# Shaping a nanobody against a bacterial response regulator

The target is a response regulator from an Acidobacteriaceae bacterium, possibly one domain of it: MKVLVADDDRDQLSLRCMLLGRSGFETLPAGTAAFALDLAAAHRPSCAVLDLRFPTRERGLQLIRDLKALDPALRIVVLTGADAHRLAQAPEKTLIDAIITKGSPSSALIEKLRAFASQPGCDG

The starting binder is a nanobody: EVQLVESGGGLVQAGGSLRLSCAASGSISSLDLLGWYRQAPGKQRVVVASILNDDIANYSNSVKGRFTISRDNAKNTVYLQMNSLKPEDTAVYYCWLNSNGTSQYWGQGTQVTVSS

Folding the sequences together gives this model.
């Protein structure tokens, strides 16, 4: 399964891609919203894992809208810290397939992605 | 500020090989995201290969199995080895670097022409 991974923090991007790769996912790392969209267009990933602040919350929400406009079938997982409550009130919540709180065990993200991979229409 | 200079383009027969190089004016961190885009005549620029660290490399379906991206951080250089070239690979090839969260740098491009 191809997973787009977007984070403007280079250390977090590298670590997350390494962890997901060890779990059997093919990762498409992106450090900017423009590159994330280029990768999504070129590779048509099944899922995307996005840091909500990318680099700001507003920019992260715009990326969510743009990715869903590009591919409505793309499953979007948002990683969020203190903004989880505000995200629940945002119009873009209807575009998000899962929210994972930062600080959760890495198994939480892996289990969510595996659940999506076992469902019809999430094959990449 | 990083400047990128591509080299290694040219004219080659179908089935042939070329190696593109991209030299950066400053140090490349192992965490920098590097890539190659191409723009064929009349088409939009598209990503064909990217690499994070030395081991997370991605390729578009049109080049997978034929192209290999690599990096030599000691030389501040990224490479694109292009094998089994096809006329459809004819394009200007651009080196690209994302050195921190939002900073992106582009080379000026090098022409690759593949004749049938």
């Amino acid at each position: 399964m191809k997973v787009l991974v977007a984070d403007d923090d280079r250390d977090q991007l590298s670590l997350r891609c390494m962890l997901l790769g060890r779990s059997g996912f093919e990762t498409l790392p992106a450090g900017t919203a423009a590159f994330a969209l280029d990768l999504a267009a070129a590779h048509r990933p099944s899922c995307a894992v996005l840091d909500l602040r990318f680099p700001t919350r507003e920019r992260g929400l715009q990326l969510i809208r743009d990715l869903k406009a590009l591919d409505p079938a793309l499953r979007i997982v948002v990683l969020t810290g203190a903004d989880a409550h505000r995200l629940a009130q945002a119009p873009e919540k209807t575009l998000i397939d899962a929210i994972i709180t930062k600080g959760s065990p890495s198994s939480a993200l892996i289990e969510k992605l595996r659940a999506f991979a076992s469902q019809p229409g999430c094959d990449g | 500020e990083v400047q990128l200079v591509e080299s290694g383009g040219g004219l080659v027969q179908a089935g042939g090989s070329l190696r593109l190089s991209c030299a950066a004016s400053g140090s490349i961190s192992s965490l920098d995201l590097l890539g190659w885009y191409r723009q064929a005549p009349g088409k939009q620029r598209v990503v064909v290969a990217s690499i994070l660290n030395d081991d997370i490399a991605n390729y578009s379906n049109s080049v997978k199995g034929r192209f290999t991206i690599s990096r030599d951080n000691a030389k501040n250089t990224v490479y694109l080895q292009m094998n089994s070239l096809k006329p459809e690979d004819t394009a200007v090839y651009y080196c690209w670097l994302n050195s921190n969260g939002t900073s992106q740098y582009w080379g000026q491009g090098t022409q690759v022409t593949v004749s049938s």

The site spans a target helix bearing Arg10, Asp11, Leu13, Ser14 and Cys17, a strand ending at Pro29, and the stretch from Thr32 through Phe35 to His43. Residues are numbered sequentially along each chain, without an antibody scheme. All structures and binding effects here are computed and would need confirming by experiment.

Each candidate alters the binder and is compared with the baseline, the best design so far.

## CDR2 and CDR3 along the Arg10 helix

The first candidate makes N53D and S103T. Asn53 hydrogen-bonds to the target's Ser14, while Ser103 has no steady contact. Do the changes raise, lower or preserve predicted binding? They lower it sharply. Asp53 only grazes Ser14, and Thr103 stays out of contact. Aspartate's side chain cannot donate a hydrogen bond, which may explain the loss.

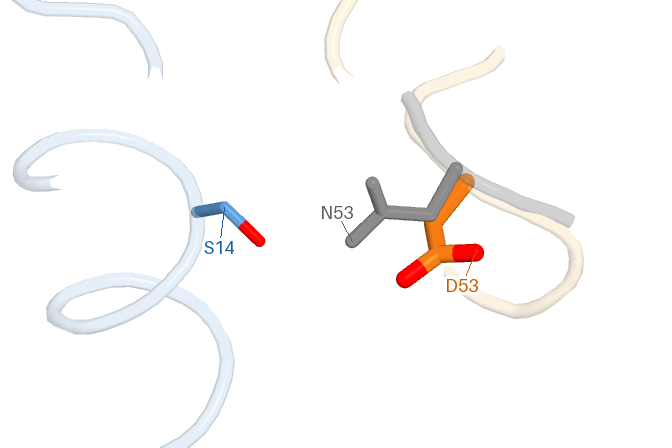
N53D beside target Ser14, with the old side chain gray, the new one orange and the target blue. These views use one predicted model apiece and draw its polar contacts as dashes; only those that persist from model to model count as bonds in the text.

Next come L52F, N98Q and, again, S103T. Leu52 rests on target Leu13, Ser14 and Pro29, and Asn98 brushes Gly31 and Thr32. Is predicted binding tighter or looser? Tighter, and all three changes enter the baseline. Phe52 covers the same patch, perhaps more fully, while the longer Gln98 hydrogen-bonds to Thr32 and, through the backbone, to Arg10. The binder's Asp32 loses its salt bridge to Arg10. No single change can be credited.

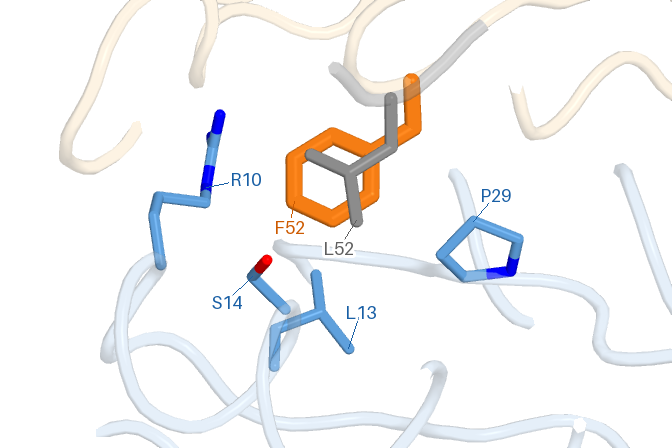
L52F among target Arg10, Leu13, Ser14 and Pro29.

N100R and T102N alter CDR3, where Asn100 skims target Asp8 and Arg10, and Thr102 lies against Thr32. What is the predicted effect? Positive, so both are kept. Arg100 packs against Arg10 and forms a salt bridge with Asp11. Asn102 still touches Thr32 and adds hydrogen bonds to Arg10 and the Asp8 backbone. Both seem to supply partners for this polar patch.

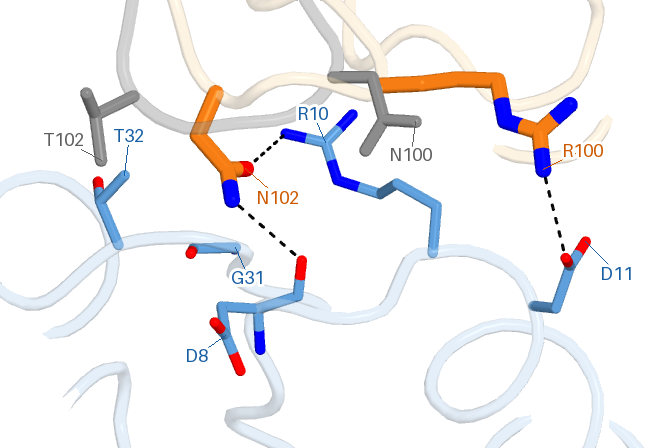
T102N and N100R near target Asp8, Arg10, Asp11 and Thr32.

## CDR1 and its neighbors between Arg10 and Phe35

L31Y and L33F put two rings into CDR1. Leu31 packs against target Arg10, with a backbone hydrogen bond, and Leu33 touches Arg10, Pro29, Ala30 and Phe35. Does predicted binding go up, down or stay flat? Far down. No reliable complex emerges, so crowding by the paired rings is only a guess.

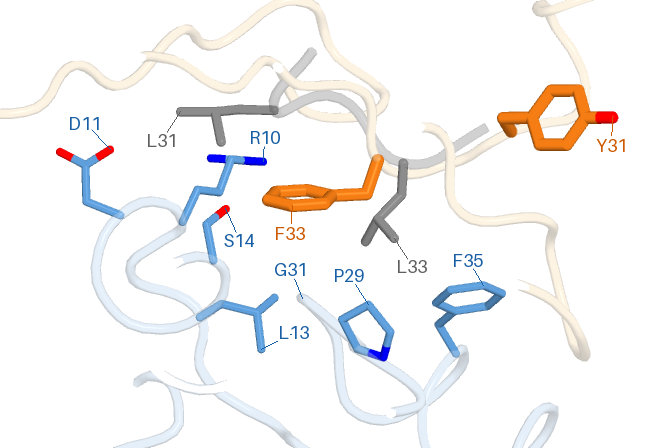
L33F and L31Y near target Arg10, Asp11, Pro29 and Phe35.

L31E replaces that same leucine beside Arg10, and Q98W replaces a glutamine that hydrogen-bonds to target Arg10 and Thr32. Is the binder predicted to bind better? No, much worse. Trp98 spreads over Asp8, Arg10, Leu13, Gly31 and Thr32 but loses the hydrogen bonds. Glu31 lands near the target's Asp11, where like charges probably repel.

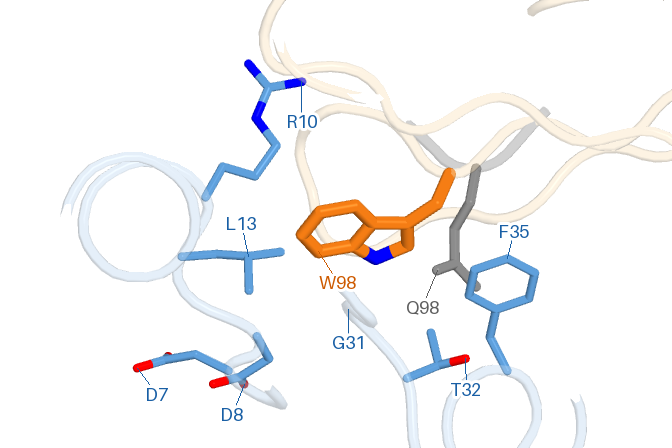
Q98W among target Asp8, Arg10, Leu13, Gly31 and Thr32.

L31D and Q98I revisit these two Arg10 contacts. Do they raise, lower or preserve predicted binding? They lower it greatly. Ile98 keeps the backbone bond and touches target Thr32 and Phe35, but its side chain cannot hydrogen-bond. Asp31 also sits near Asp11, making repulsion a plausible cause shared with the previous candidate.

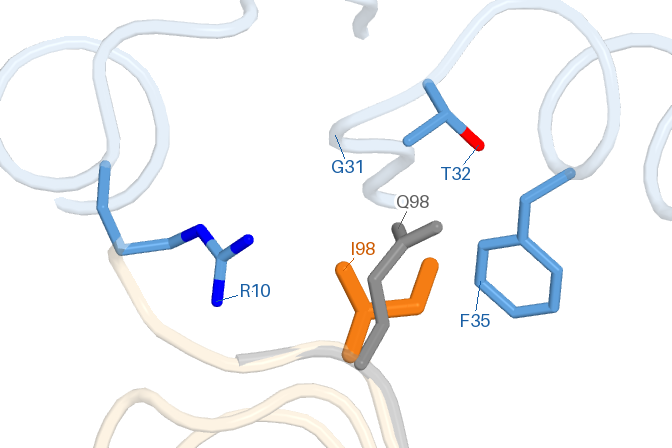
Q98I near target Arg10, Thr32 and Phe35.

L33V shortens the leucine between target Arg10 and Phe35, and S50A trims a serine at the fringe of Phe35 and Leu39. Tighter or looser in the model? Much looser, with no dependable placement on the target. Valine may be too short to fill the space, though the lost serine hydroxyl could also matter.

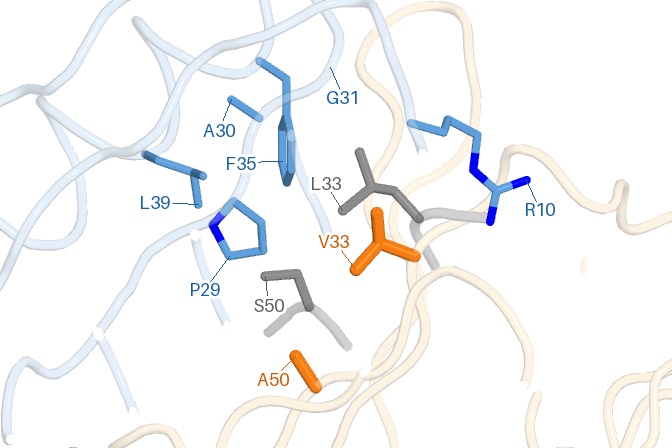
L33V and S50A near target Arg10, Pro29, Phe35 and Leu39.

S50D puts a charge at that lightly touching serine, while N102S shortens the asparagine bonded to target Asp8 and Arg10. What is the predicted effect? Strongly negative. The model finds no convincing arrangement. An acid may be unwelcome beside nonpolar Phe35 and Leu39, and Ser102 may fall short of asparagine's partners.

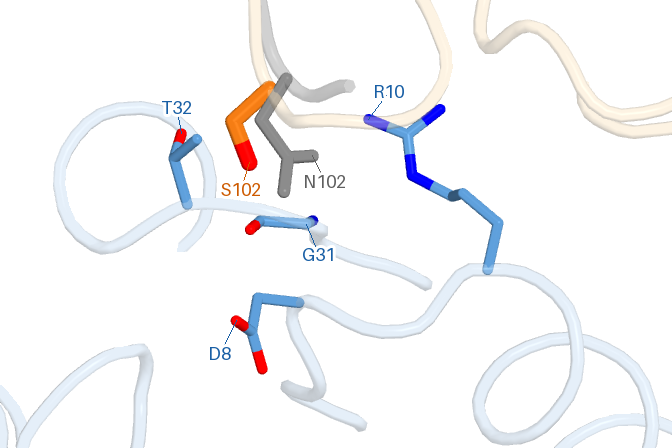
N102S, laid onto the baseline's pose, near target Asp8, Arg10 and Thr32.

## Backbone contacts and the loops around Arg10

Y59K and S99R change residues that make backbone hydrogen bonds, Tyr59 to target His43 and Ser99 to Arg10. Up, down or flat for predicted binding? Essentially flat, so the baseline stays. Both bonds survive, presumably because they depend little on the side chain.

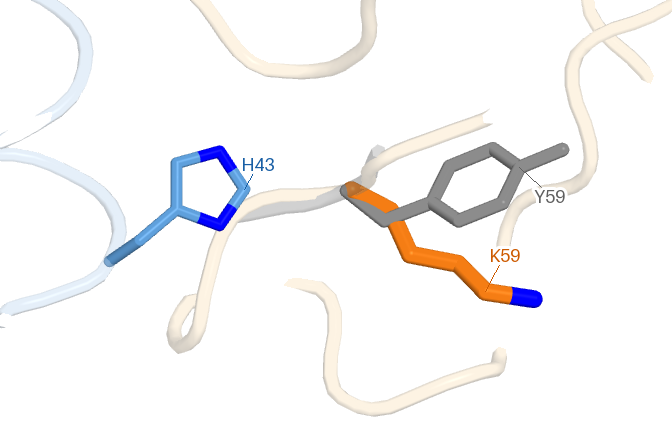
Y59K beside target His43.

L33I reshapes the leucine touching target Arg10, Pro29, Ala30 and Phe35, and Q98N shortens the glutamine bonded to Arg10 and Thr32. Is binding predicted to improve? No, it is about the same, and neither is kept. Ile33 loses Pro29 and Asn98 loses Thr32, but both still reach Arg10. These similar side chains apparently preserve enough of the fit.

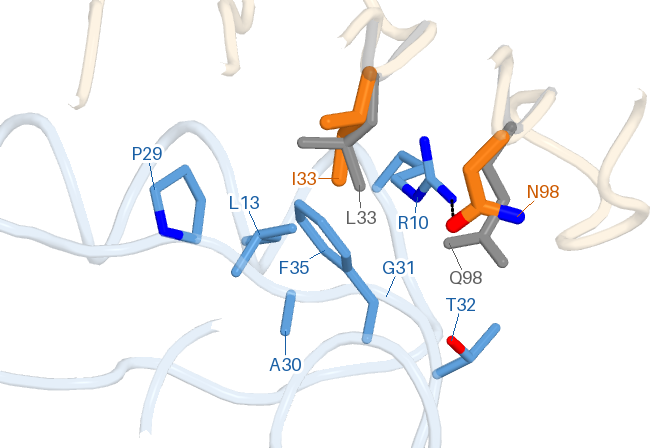
L33I and Q98N near target Arg10, Pro29, Thr32 and Phe35.

L31I alters the leucine lying against target Arg10, and D55V replaces a CDR2 aspartate with no steady contact. Do they raise, lower or preserve predicted binding? They raise it, and both join the baseline. Neither new residue touches the target steadily, so direct contacts do not explain the gain. The effect may be indirect: binder Asp32 regains its salt bridge to Arg10, and binder Ile56 packs against Cys17.

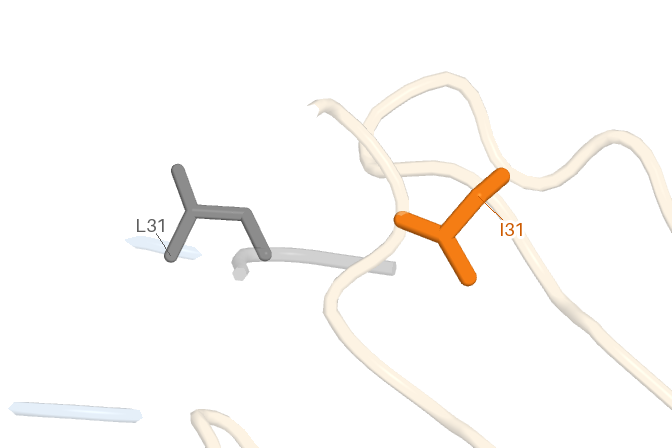
L31I, with the old binder laid onto the new pose and no target residue close enough to draw.

The next candidate combines D32S, L33F and S99A. Asp32 pairs with target Arg10, Leu33 now touches Arg10 and Phe35, and Ser99 makes its backbone bond to Arg10. Is modelled binding tighter or looser? Far looser. Phe33 reaches additional residues, including Leu13 and Pro29, but Ser32 and Ala99 scarcely meet Arg10, and binder Arg100 loses its salt bridge to Asp11. Extra packing seems unable to replace this polar network.

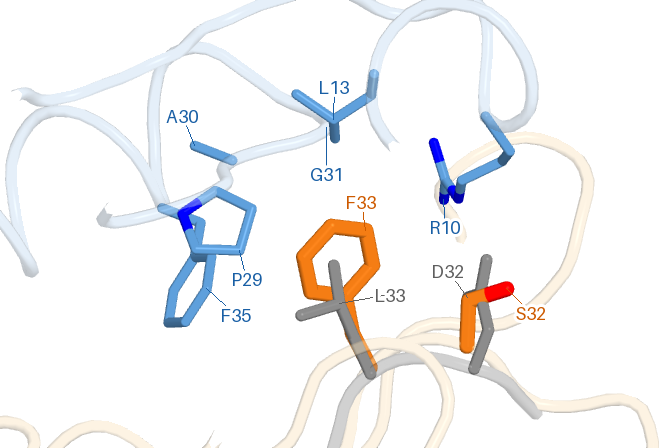
L33F and D32S near target Arg10, Leu13, Pro29 and Phe35.

D32N, I56M and Y59F follow. Besides Asp32's bridge to Arg10, they affect Ile56, which rests on target Cys17 and Pro29, and Tyr59, which just brushes His43. What is the predicted effect? Strongly negative. Met56 and Phe59 keep their predecessors' contacts, whereas Asn32 hardly reaches Arg10. The missing negative charge is the likeliest cause.

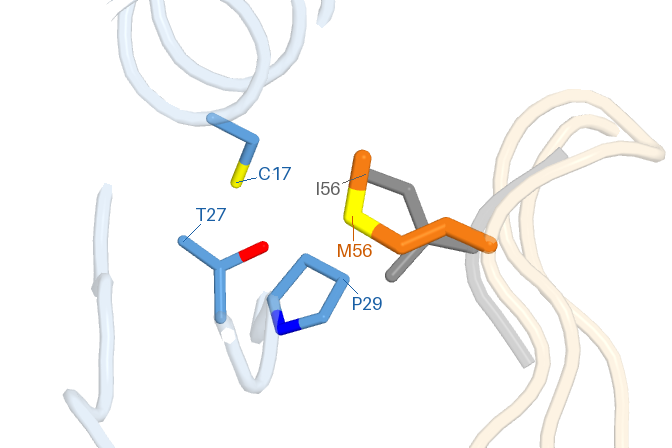
I56M near target Cys17, Thr27 and Pro29.

L33Y enlarges the leucine against target Arg10 and Phe35, and Q98M removes the amide bonded to Arg10 and Thr32. Does predicted binding go up, down or stay flat? It stays roughly flat, leaving the baseline in place. Tyr33 hydrogen-bonds to the target backbone at Pro29, Ala30 and Gly31, while Met98 only packs against Thr32. Gains and losses may cancel.

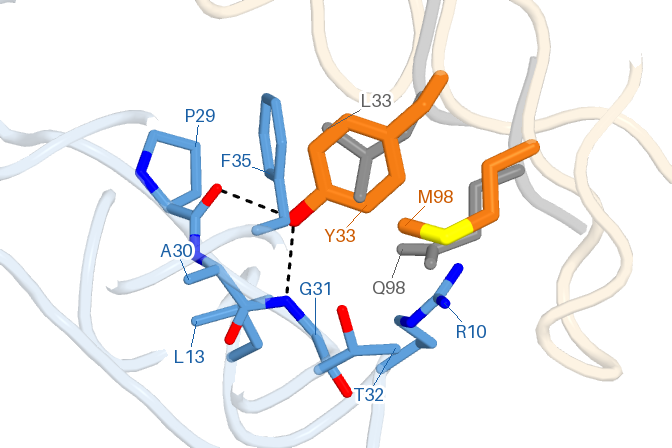
L33Y and Q98M near target Arg10, Pro29, Ala30, Gly31 and Thr32.

Q98R makes that same glutamine positive, and Q104E adds an acid at a position now without steady contact. Is the binder predicted to bind better? No, far worse, and no trustworthy complex forms. Arg98 might be repelled by the target's Arg10, though Glu104 cannot be cleared of blame.

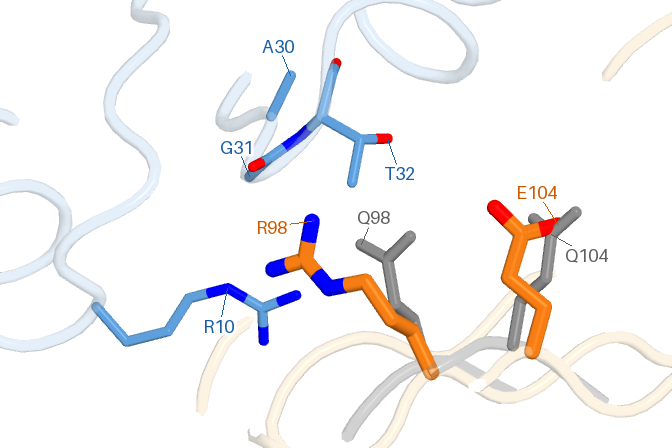
Q98R and Q104E, laid onto the baseline's pose, near target Arg10, Gly31 and Thr32.

## Rings and charges around Leu13 and Pro29

D32N again neutralizes the partner of target Arg10, now with F52Y, which adds a hydroxyl to the ring on Leu13, Ser14 and Pro29. Do they raise, lower or preserve predicted binding? They lower it steeply, leaving no credible binding geometry. That fits a need for Asp32's charge, although the hydroxyl could also crowd the patch.

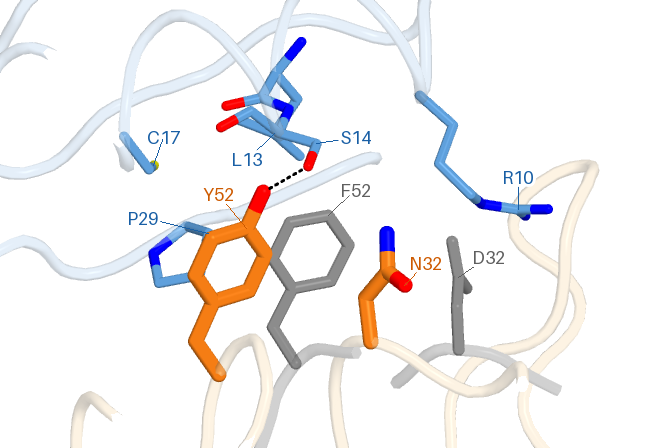
F52Y and D32N near target Arg10, Leu13, Ser14 and Pro29.

Consider L33F, V55I and Q98D together. Leu33 touches target Arg10 and Phe35, Val55 has no steady contact, and Gln98 bonds to Arg10 and Thr32. Tighter or looser in the prediction? Neither, really, so the baseline holds. Phe33 adds Leu13, Pro29 and Ala30, Asp98 trades the hydrogen bonds for a salt bridge to Arg10, and Ile55 stays clear. Phenylalanine can therefore fit at 33, suggesting that its earlier poor showings involve the accompanying changes.

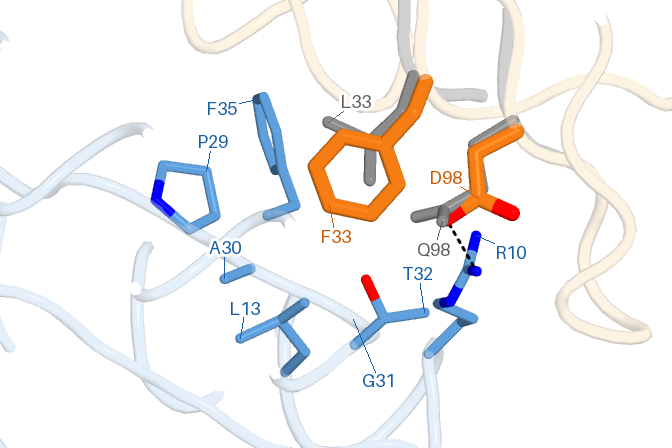
L33F and Q98D near target Arg10, Leu13, Pro29, Thr32 and Phe35.

S50K lengthens the serine bordering target Phe35 and Leu39, and R100Y replaces the arginine paired with Asp11. What is the predicted effect? Heavily negative, with no well-defined complex. Tyrosine cannot form the salt bridge, and lysine may bring bulk and charge where neither fits.

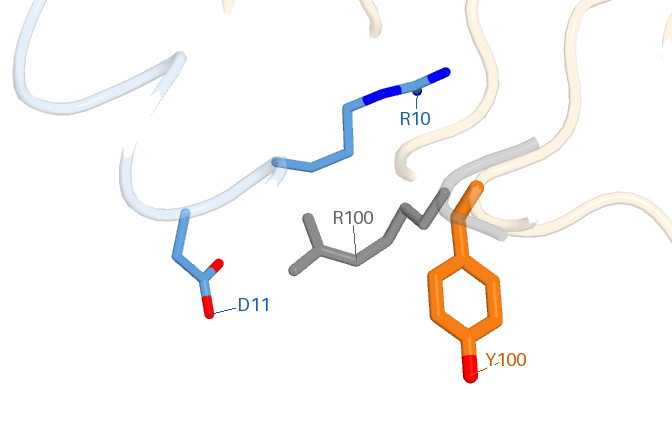
R100Y, laid onto the baseline's pose, beside target Arg10 and Asp11.

F52N and N53K replace the ring on target Leu13, Ser14 and Pro29 and the asparagine bonded to Ser14. Up, down or flat for predicted binding? Far down. The binder cannot be placed with confidence. Asparagine probably covers this largely nonpolar patch poorly, and lysine may be too long to keep the Ser14 bond.

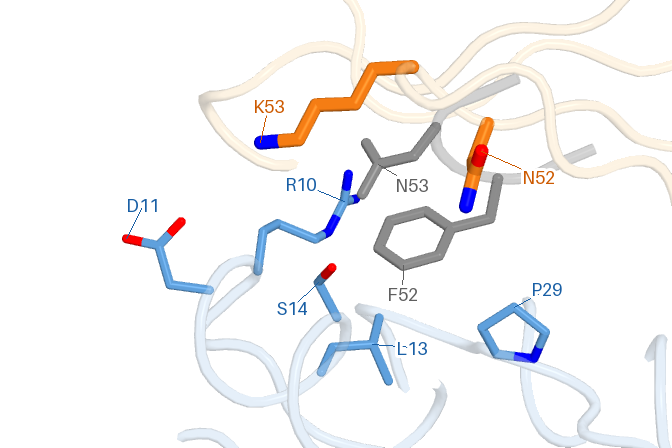
F52N and N53K, laid onto the baseline's pose, near target Leu13, Ser14 and Pro29.

## The whole interface

The best design carries L31I, L52F, D55V, N98Q, N100R, T102N and S103T. Its modelled interface is confident, and it is predicted to bind far better than the start.

Its sequence is: EVQLVESGGGLVQAGGSLRLSCAASGSISSIDLLGWYRQAPGKQRVVVASIFNDVIANYSNSVKGRFTISRDNAKNTVYLQMNSLKPEDTAVYYCWLQSRGNTQYWGQGTQVTVSS

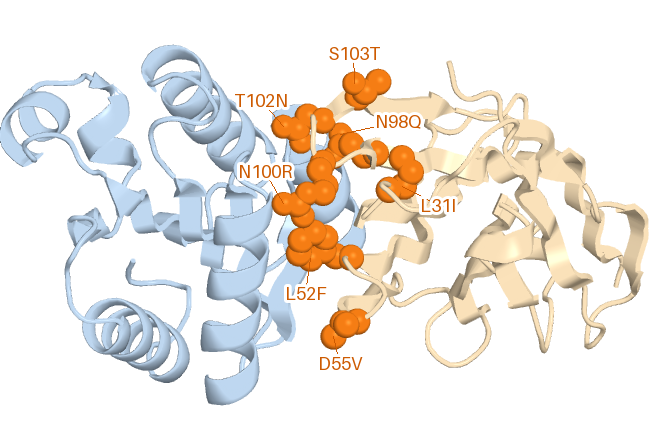
The final complex, with the target pale blue, the binder pale orange and side chains that differ from the start as orange spheres.

The predictions favor surrounding the target's Arg10 with polar partners: an acid at binder position 32, amides at 98 and 102, and a backbone bond from 99. They also favor arginine at 100, facing target Asp11. Position 98 is flexible, since asparagine, methionine and aspartate each appear in candidates predicted to match their baselines.

For packing, they favor phenylalanine at 52 over target Leu13 and Pro29, beside Asn53 bonded to Ser14. Binder position 33 accepts leucine, isoleucine or an aromatic ring. Contacts retained from the start complete the interface: binder Tyr37 and Trp96 on Phe35, Tyr37 and Val47 on Asp38, Ile56 on Cys17 and Pro29, and Asn58 along the target's strand.

The predictions argue against an acid at binder position 31 near target Asp11, neutralizing Asp32, or replacing Ser50 or Asn53. Because every candidate combines changes, each of these preferences remains an inference.